Interviewer: How does a nanobody grip a surface that mixes positively charged arginines and lysines with exposed aromatic rings? That is the problem at this site on an ASCH domain-containing protein from Thermoplasmata.

The target is: MRERSVPVNFTVESLEKPLGERRVKATIRSRGYIRKHGLKPGEKIEVKYRRKRVGFAVIIKVRRMSYDDLYNPEVFQKAGFTSADELIKVVKGFFSWQWRRIKAGKQKMYFIEFRWI

The starting nanobody is: DVQLVESGGGSVQAGGSLRLSCAASGKTFSIEVMGWFRQAPGKEREGVAAGWTRDGDTYYADSVKGRFTVSLDNAENTVYLQMNSLKPEDTALYYCAAIDENRGPDNYGGQADYWGQGTQVTVSS

Backbone model:
Amino acid sequence: MRERSVPVNFTVESLEKPLGERRVKATIRSRGYIRKHGLKPGEKIEVKYRRKRVGFAVIIKVRRMSYDDLYNPEVFQKAGFTSADELIKVVKGFFSWQWRRIKAGKQKMYFIEFRWI
Amino acid sequence: DVQLVESGGGSVQAGGSLRLSCAASGKTFSIEVMGWFRQAPGKEREGVAAGWTRDGDTYYADSVKGRFTVSLDNAENTVYLQMNSLKPEDTALYYCAAIDENRGPDNYGGQADYWGQGTQVTVSS
Repeated sequence: MRERSVPVNFTVESLEKPLGERRVKATIRSRGYIRKHGLKPGEKIEVKYRRKRVGFAVIIKVRRMSYDDLYNPEVFQKAGFTSADELIKVVKGFFSWQWRRIKAGKQKMYFIEFRWI
Repeated sequence: DVQLVESGGGSVQAGGSLRLSCAASGKTFSIEVMGWFRQAPGKEREGVAAGWTRDGDTYYADSVKGRFTVSLDNAENTVYLQMNSLKPEDTALYYCAAIDENRGPDNYGGQADYWGQGTQVTVSS
């Protein structure tokens, strides 16, 4: 039924409409987040916007990504943004201490792709 | 869980120095980064300085580089912020924060896993 779904919460205001329209197909998170929730392909997630349920999805891919991947249209569009600059502003805000390490390639981010169900 | 307790805030004249301390207690063995944020009235919270527990790397905001020094005592799970050459614009509520290698922020803001209650630093001209 609804057991064993991991809640995945989105807070960025510009994502409210894309989330409701099921246009968001990915999220960018830390390695710690992946480890905390044991996220892997096949896992069911409960997608939330500011702690309100939007729907459910299944993870289809989890991969490491670099700073340069933020400029890939496949990345920023699946994350729900219209440009790399929009995505970068959000990611920099989440990883403020780590940003220099991410730009230098010393620290990776993780791209979690999912399909709505 | 991890608790963070700050100390060392206070008032000082411009050009003065203060040292902030933050002790972590609880399940601290997987803390990856410890450091400091600050928030002045009417401004967004900003990252000030941080230290990585395993490789000794550090972060400093441009506005404090050369004046502030972050240091870690891994044996006591304590992070320090030595603040020298203080300016009135350094006046803010300073928060200790930490990132756990096996966790990750679930909510908006997403900058750190654990937060202290904050300690006030006031720099008068």

Designer: Initially, binder residues V33, F37, A50, W52, Y59, A97 and I99 surround target W97, while binder aspartates pair with target K36, R100 and R101. Numbering is sequential along each chain, not by antibody convention. All structures and outcomes here are computed predictions, untested by experiment.

Interviewer: Binder Y59 and A97 both lie against target W97. What does Y59R+A97D do?

Designer: It is predicted to impair binding, and no reliable complex emerges. Charges probably suit this nonpolar pocket poorly, though neither mutation is isolated.

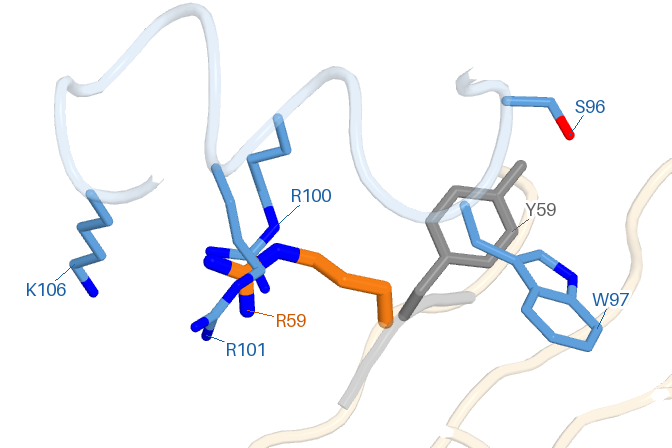
Y59R near target W97, R100 and R101, with the old side chain gray, the new one orange and target residues blue. These views use one predicted model apiece and draw its polar contacts as dashes; the discussion ignores those that don't recur across predictions.

Interviewer: And Y59L alone, replacing that CDR2 ring beside target W97?

Designer: Predicted binding is far weaker, again without a dependable pose. Hydrophobicity alone seems insufficient; the tryptophan may need tyrosine's broad, flat face.

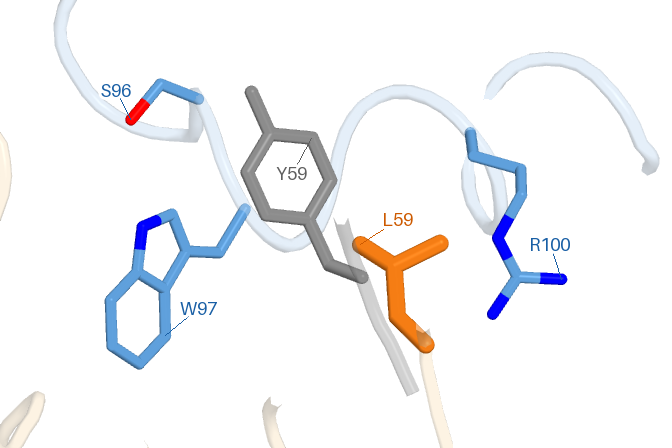
Y59L beside target S96, W97 and R100.

Interviewer: In CDR3, D106 forms a salt bridge with target K36 and a hydrogen bond with target H37. What about D106T?

Designer: It is expected to reduce affinity. Threonine only grazes target Y33, and losing both polar interactions probably explains the cost.

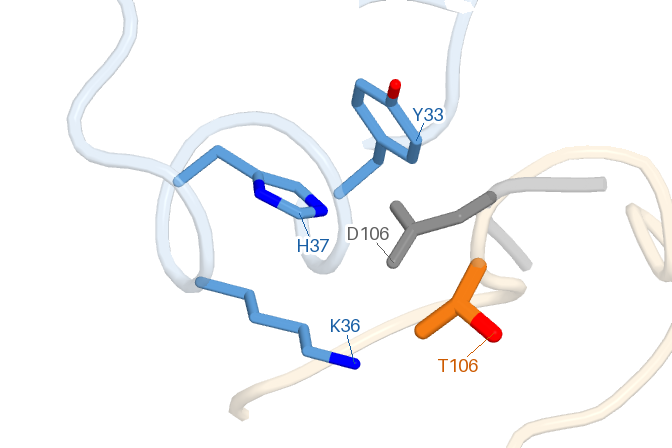
D106T with target Y33, K36 and H37.

Interviewer: Binder P105 brushes target R29 and Y33, and binder Y108 brushes target N9 and T11. How does P105F+Y108N fare?

Designer: It is a poorer predicted binder. The phenylalanine reaches target I28, V91 and F95, while the asparagine makes only light contacts. Binder R103 gains other contacts but loses its backbone hydrogen bond with target Y33, so rearranging the loop may cost more than the packing returns.

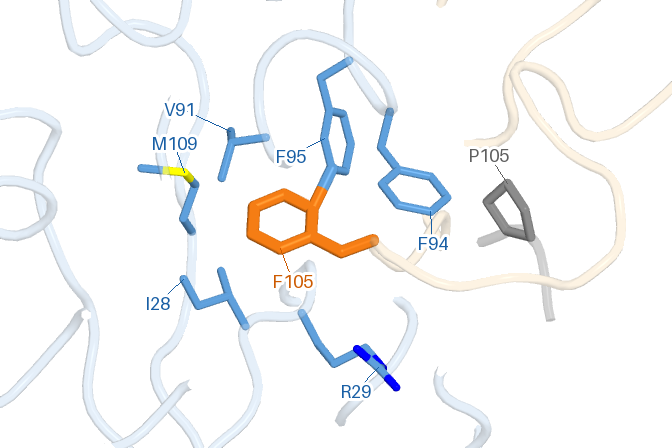
P105F among target I28, V91 and F95.

Interviewer: Binder R103 holds target Y33 backbone to backbone. What happens with R103V?

Designer: It is predicted to improve binding and becomes the running best. The backbone bond survives, binder P105 gains target F94, and binder Y108 gains target V12 and V90. Removing a positive charge near this basic surface may let the loop settle closer.

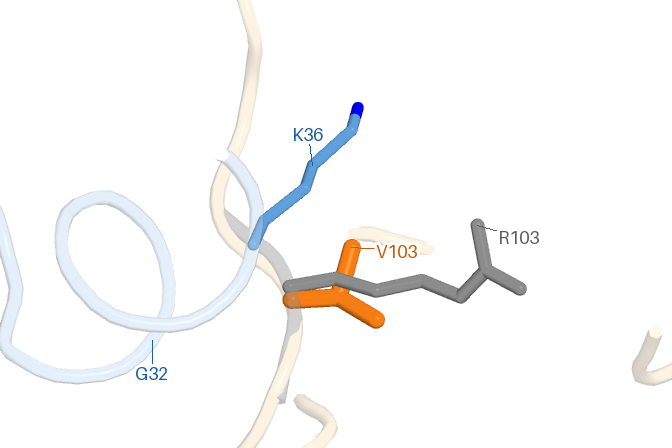
R103V near target G32 and K36.

Interviewer: Binder N102 hydrogen-bonds to target R35, and binder Y108 now rests against target F10, V12 and V90. What of N102S+Y108F?

Designer: The pair is expected to reduce affinity sharply. Serine only skims target G32, phenylalanine skims target N9 and R51, and binder V103 loses its backbone bond. The loop appears to shift, but either mutation could be responsible.

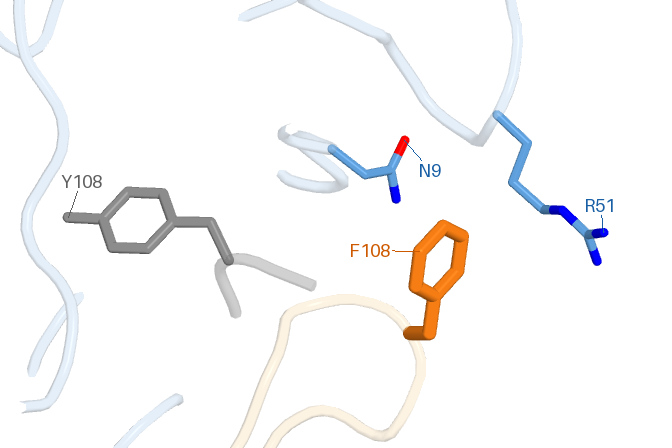
Y108F near target N9 and R51.

Interviewer: Suppose Y108P alone replaces the tyrosine on that hydrophobic patch.

Designer: Predicted binding is weaker. Proline meets target R29, and binder Q111 meets target F94, apparently too little to repay the tyrosine's lost packing.

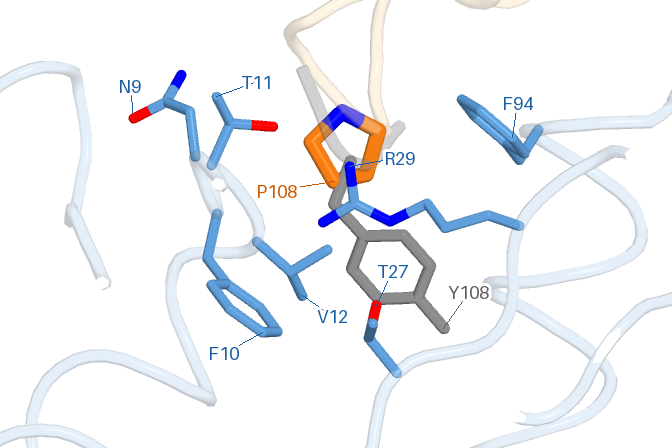
Y108P with target F10, V12, R29 and F94.

Interviewer: What about a charge in place of the same tyrosine, Y108E?

Designer: That is predicted to be damaging. Glutamate lies against target N9, and neighboring loop contacts reshuffle. It gains no salt bridge that might offset leaving the hydrophobic patch.

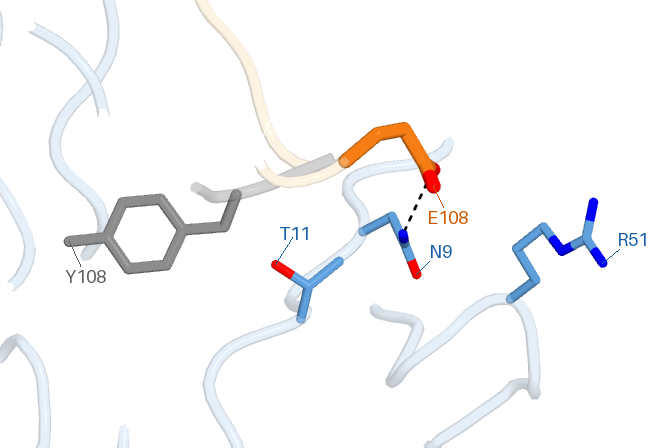
Y108E near target N9, T11 and R51.

Interviewer: And Y108L, offering that patch an aliphatic side chain?

Designer: This design is a poorer predicted binder than the running best. Leucine scarcely reaches target F94, and binder V103 loses its bond with target Y33. In this loop, tyrosine's shape may help position its neighbors.

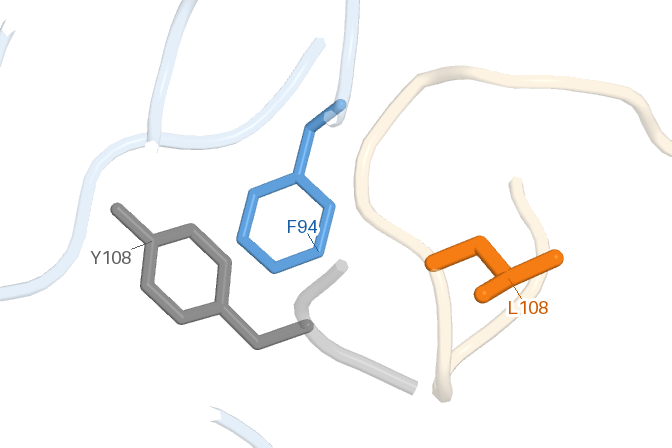
Y108L beside target F94.

Interviewer: Binder E101 has only glancing contact with target R31, G32 and R35. What does E101K do?

Designer: It is predicted to impair binding. Lysine finds no lasting partner. Even without a salt bridge, glutamate probably complements the nearby arginines, which would repel lysine.

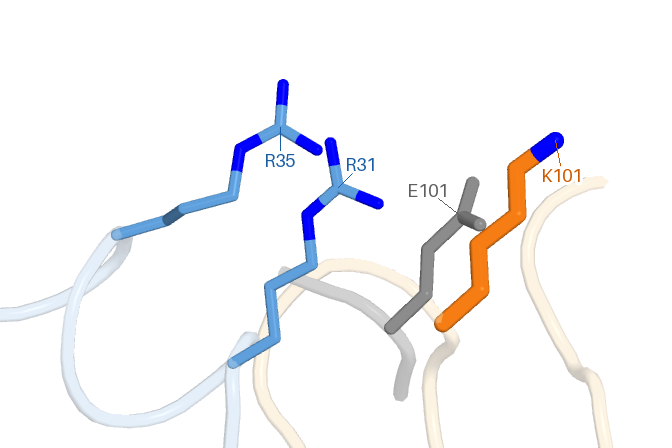
E101K near target R31 and R35.

Interviewer: Binder N107 sits against target T11, with binder Y108 still on target F10, V12 and V90. How about N107D+Y108P?

Designer: Predicted binding is stronger, and both mutations join R103V in the running best. The aspartate keeps target T11, hydrogen-bonds to target N9 and forms a salt bridge with target R51. Proline nestles against target R29 and F94. Binder G104 and Q111 gain hydrogen bonds to target K36 and S96, respectively. Since Y108P alone is unfavorable, N107D makes the difference here, probably through its polar contacts. Whether it needs the proline is unknown.

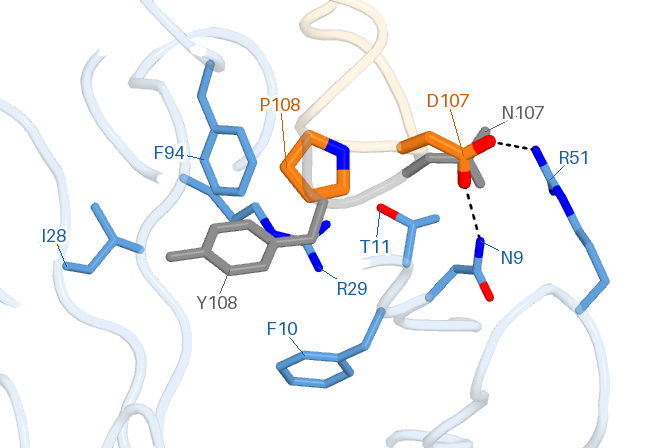
N107D+Y108P with target N9, T11, R29, R51 and F94.

Interviewer: In CDR1, G35 lightly touches target W97. What follows from G35Y?

Designer: It is predicted to be severely damaging, with no trustworthy pose. A bulky ring plausibly takes up space that the tryptophan needs.

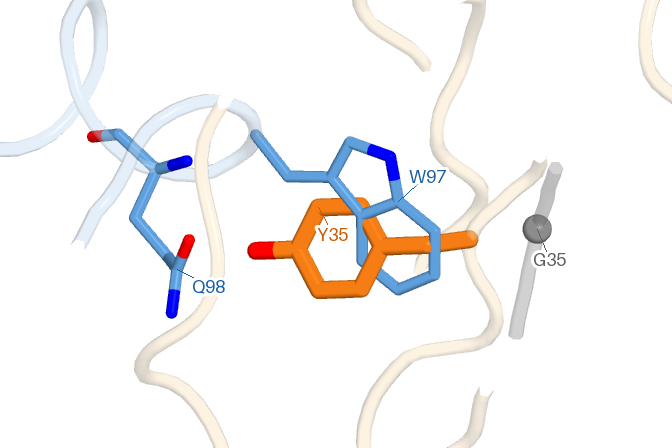
G35Y beside target W97 and Q98.

Interviewer: Binder G104 hydrogen-bonds through its backbone to target K36. What about G104Y?

Designer: Expected affinity falls steeply, and the binder cannot be placed with confidence. The loop may need glycine's small size or its unusual backbone angles.

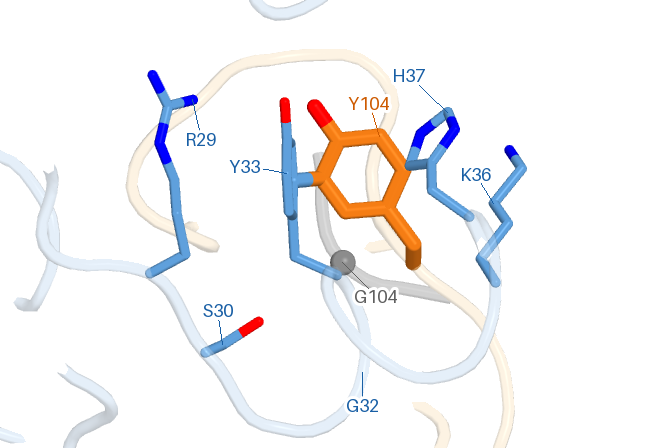
G104Y among target R29, Y33, K36 and H37.

Interviewer: Back at the glycine bordering target W97, how does G35A fare?

Designer: It is a far poorer predicted binder, with no reliable complex to inspect. Together with G35Y, this suggests that the pocket lacks room even for a methyl group.

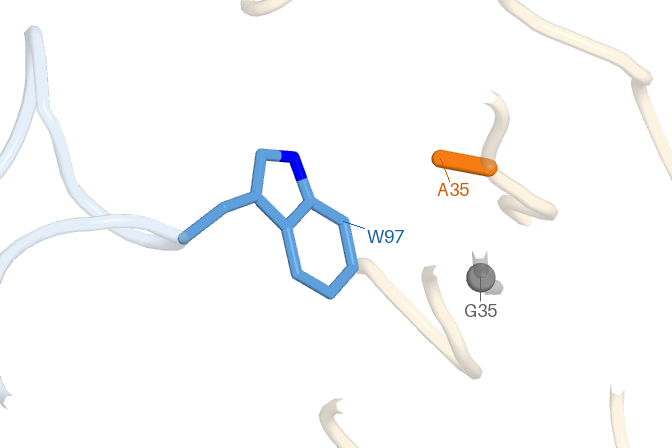
G35A beside target W97.

Interviewer: Binder G109, in CDR3, just grazes target F94. What does G109D bring?

Designer: It is expected to enhance affinity and is carried into the running best. Aspartate hydrogen-bonds to target T11 and presses against target F94. It probably fills available space while adding a charge suited to this basic site.

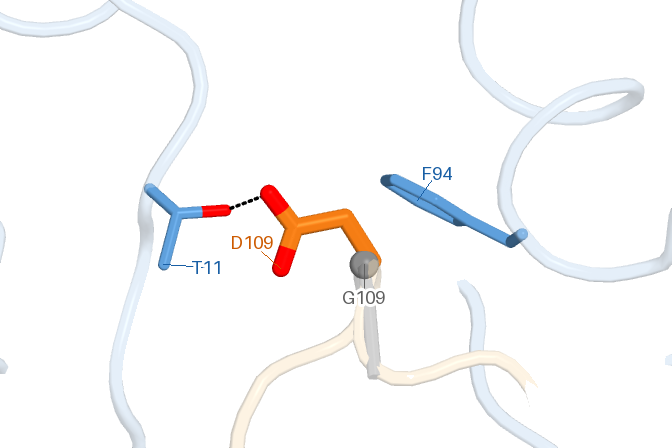
G109D with target T11 and F94.

Interviewer: Binder N102 and G104 hydrogen-bond to target R35 and K36, respectively. What happens with N102R+G104A?

Designer: Predicted binding is much weaker. Arginine puts a positive charge near target R35. Alanine keeps the bond to target K36 and contacts target G32 and Y33, but binder V103 and D106 lose backbone bonds to target Y33 and R29. Repulsion and loop distortion are both plausible, and this pair cannot separate them.

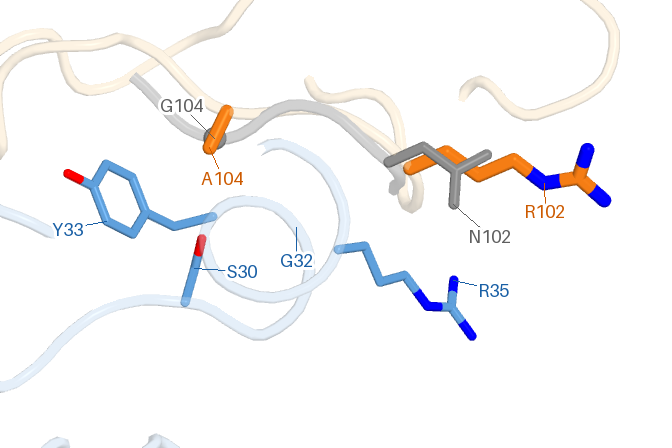
N102R+G104A near target G32, Y33 and R35.

Interviewer: And G104E alone, at the glycine bonded to target K36?

Designer: It is predicted to impair binding greatly, leaving no convincing pose. As with tyrosine, size or backbone geometry is the likely obstacle, even with a complementary charge.

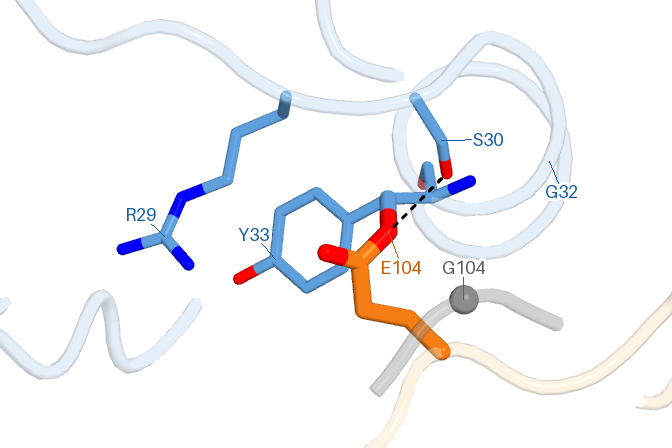
G104E among target R29, S30, G32 and Y33.

Interviewer: Which design is best overall?

Designer: R103V+N107D+Y108P+G109D is a far better predicted binder than the start, with a confidently modelled interface.

Its sequence is: DVQLVESGGGSVQAGGSLRLSCAASGKTFSIEVMGWFRQAPGKEREGVAAGWTRDGDTYYADSVKGRFTVSLDNAENTVYLQMNSLKPEDTALYYCAAIDENVGPDDPDGQADYWGQGTQVTVSS

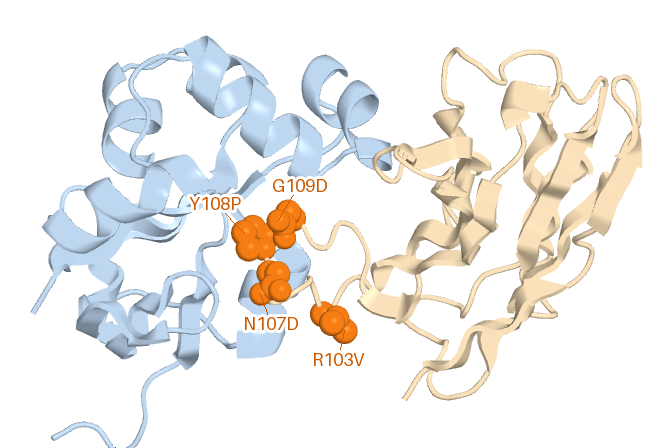
The final complex, with the target pale blue, the binder pale orange and side chains that differ from the start as orange spheres.

Interviewer: What does this target want from a binder?

Designer: The predictions favor a nonpolar and aromatic pocket for target W97, built from binder V33, F37, A50, W52, Y59, A97 and I99, with tyrosine kept at 59 and glycine at 35. Around it they favor aspartates facing basic residues: binder D55 and D57 at target R101, binder D106 at target K36, and binder D107 at target R51.

In CDR3, they favor hydrogen bonds from N102, D109 and Q111, valine over arginine at 103, and glycine at 104, with those last two binding through their backbones. Proline at 108 is favored only alongside D107; with N107, tyrosine does best among the residues tried.

They argue against crowding or charging the tryptophan pocket, removing binder D106, or placing positive charges near target R31 and R35.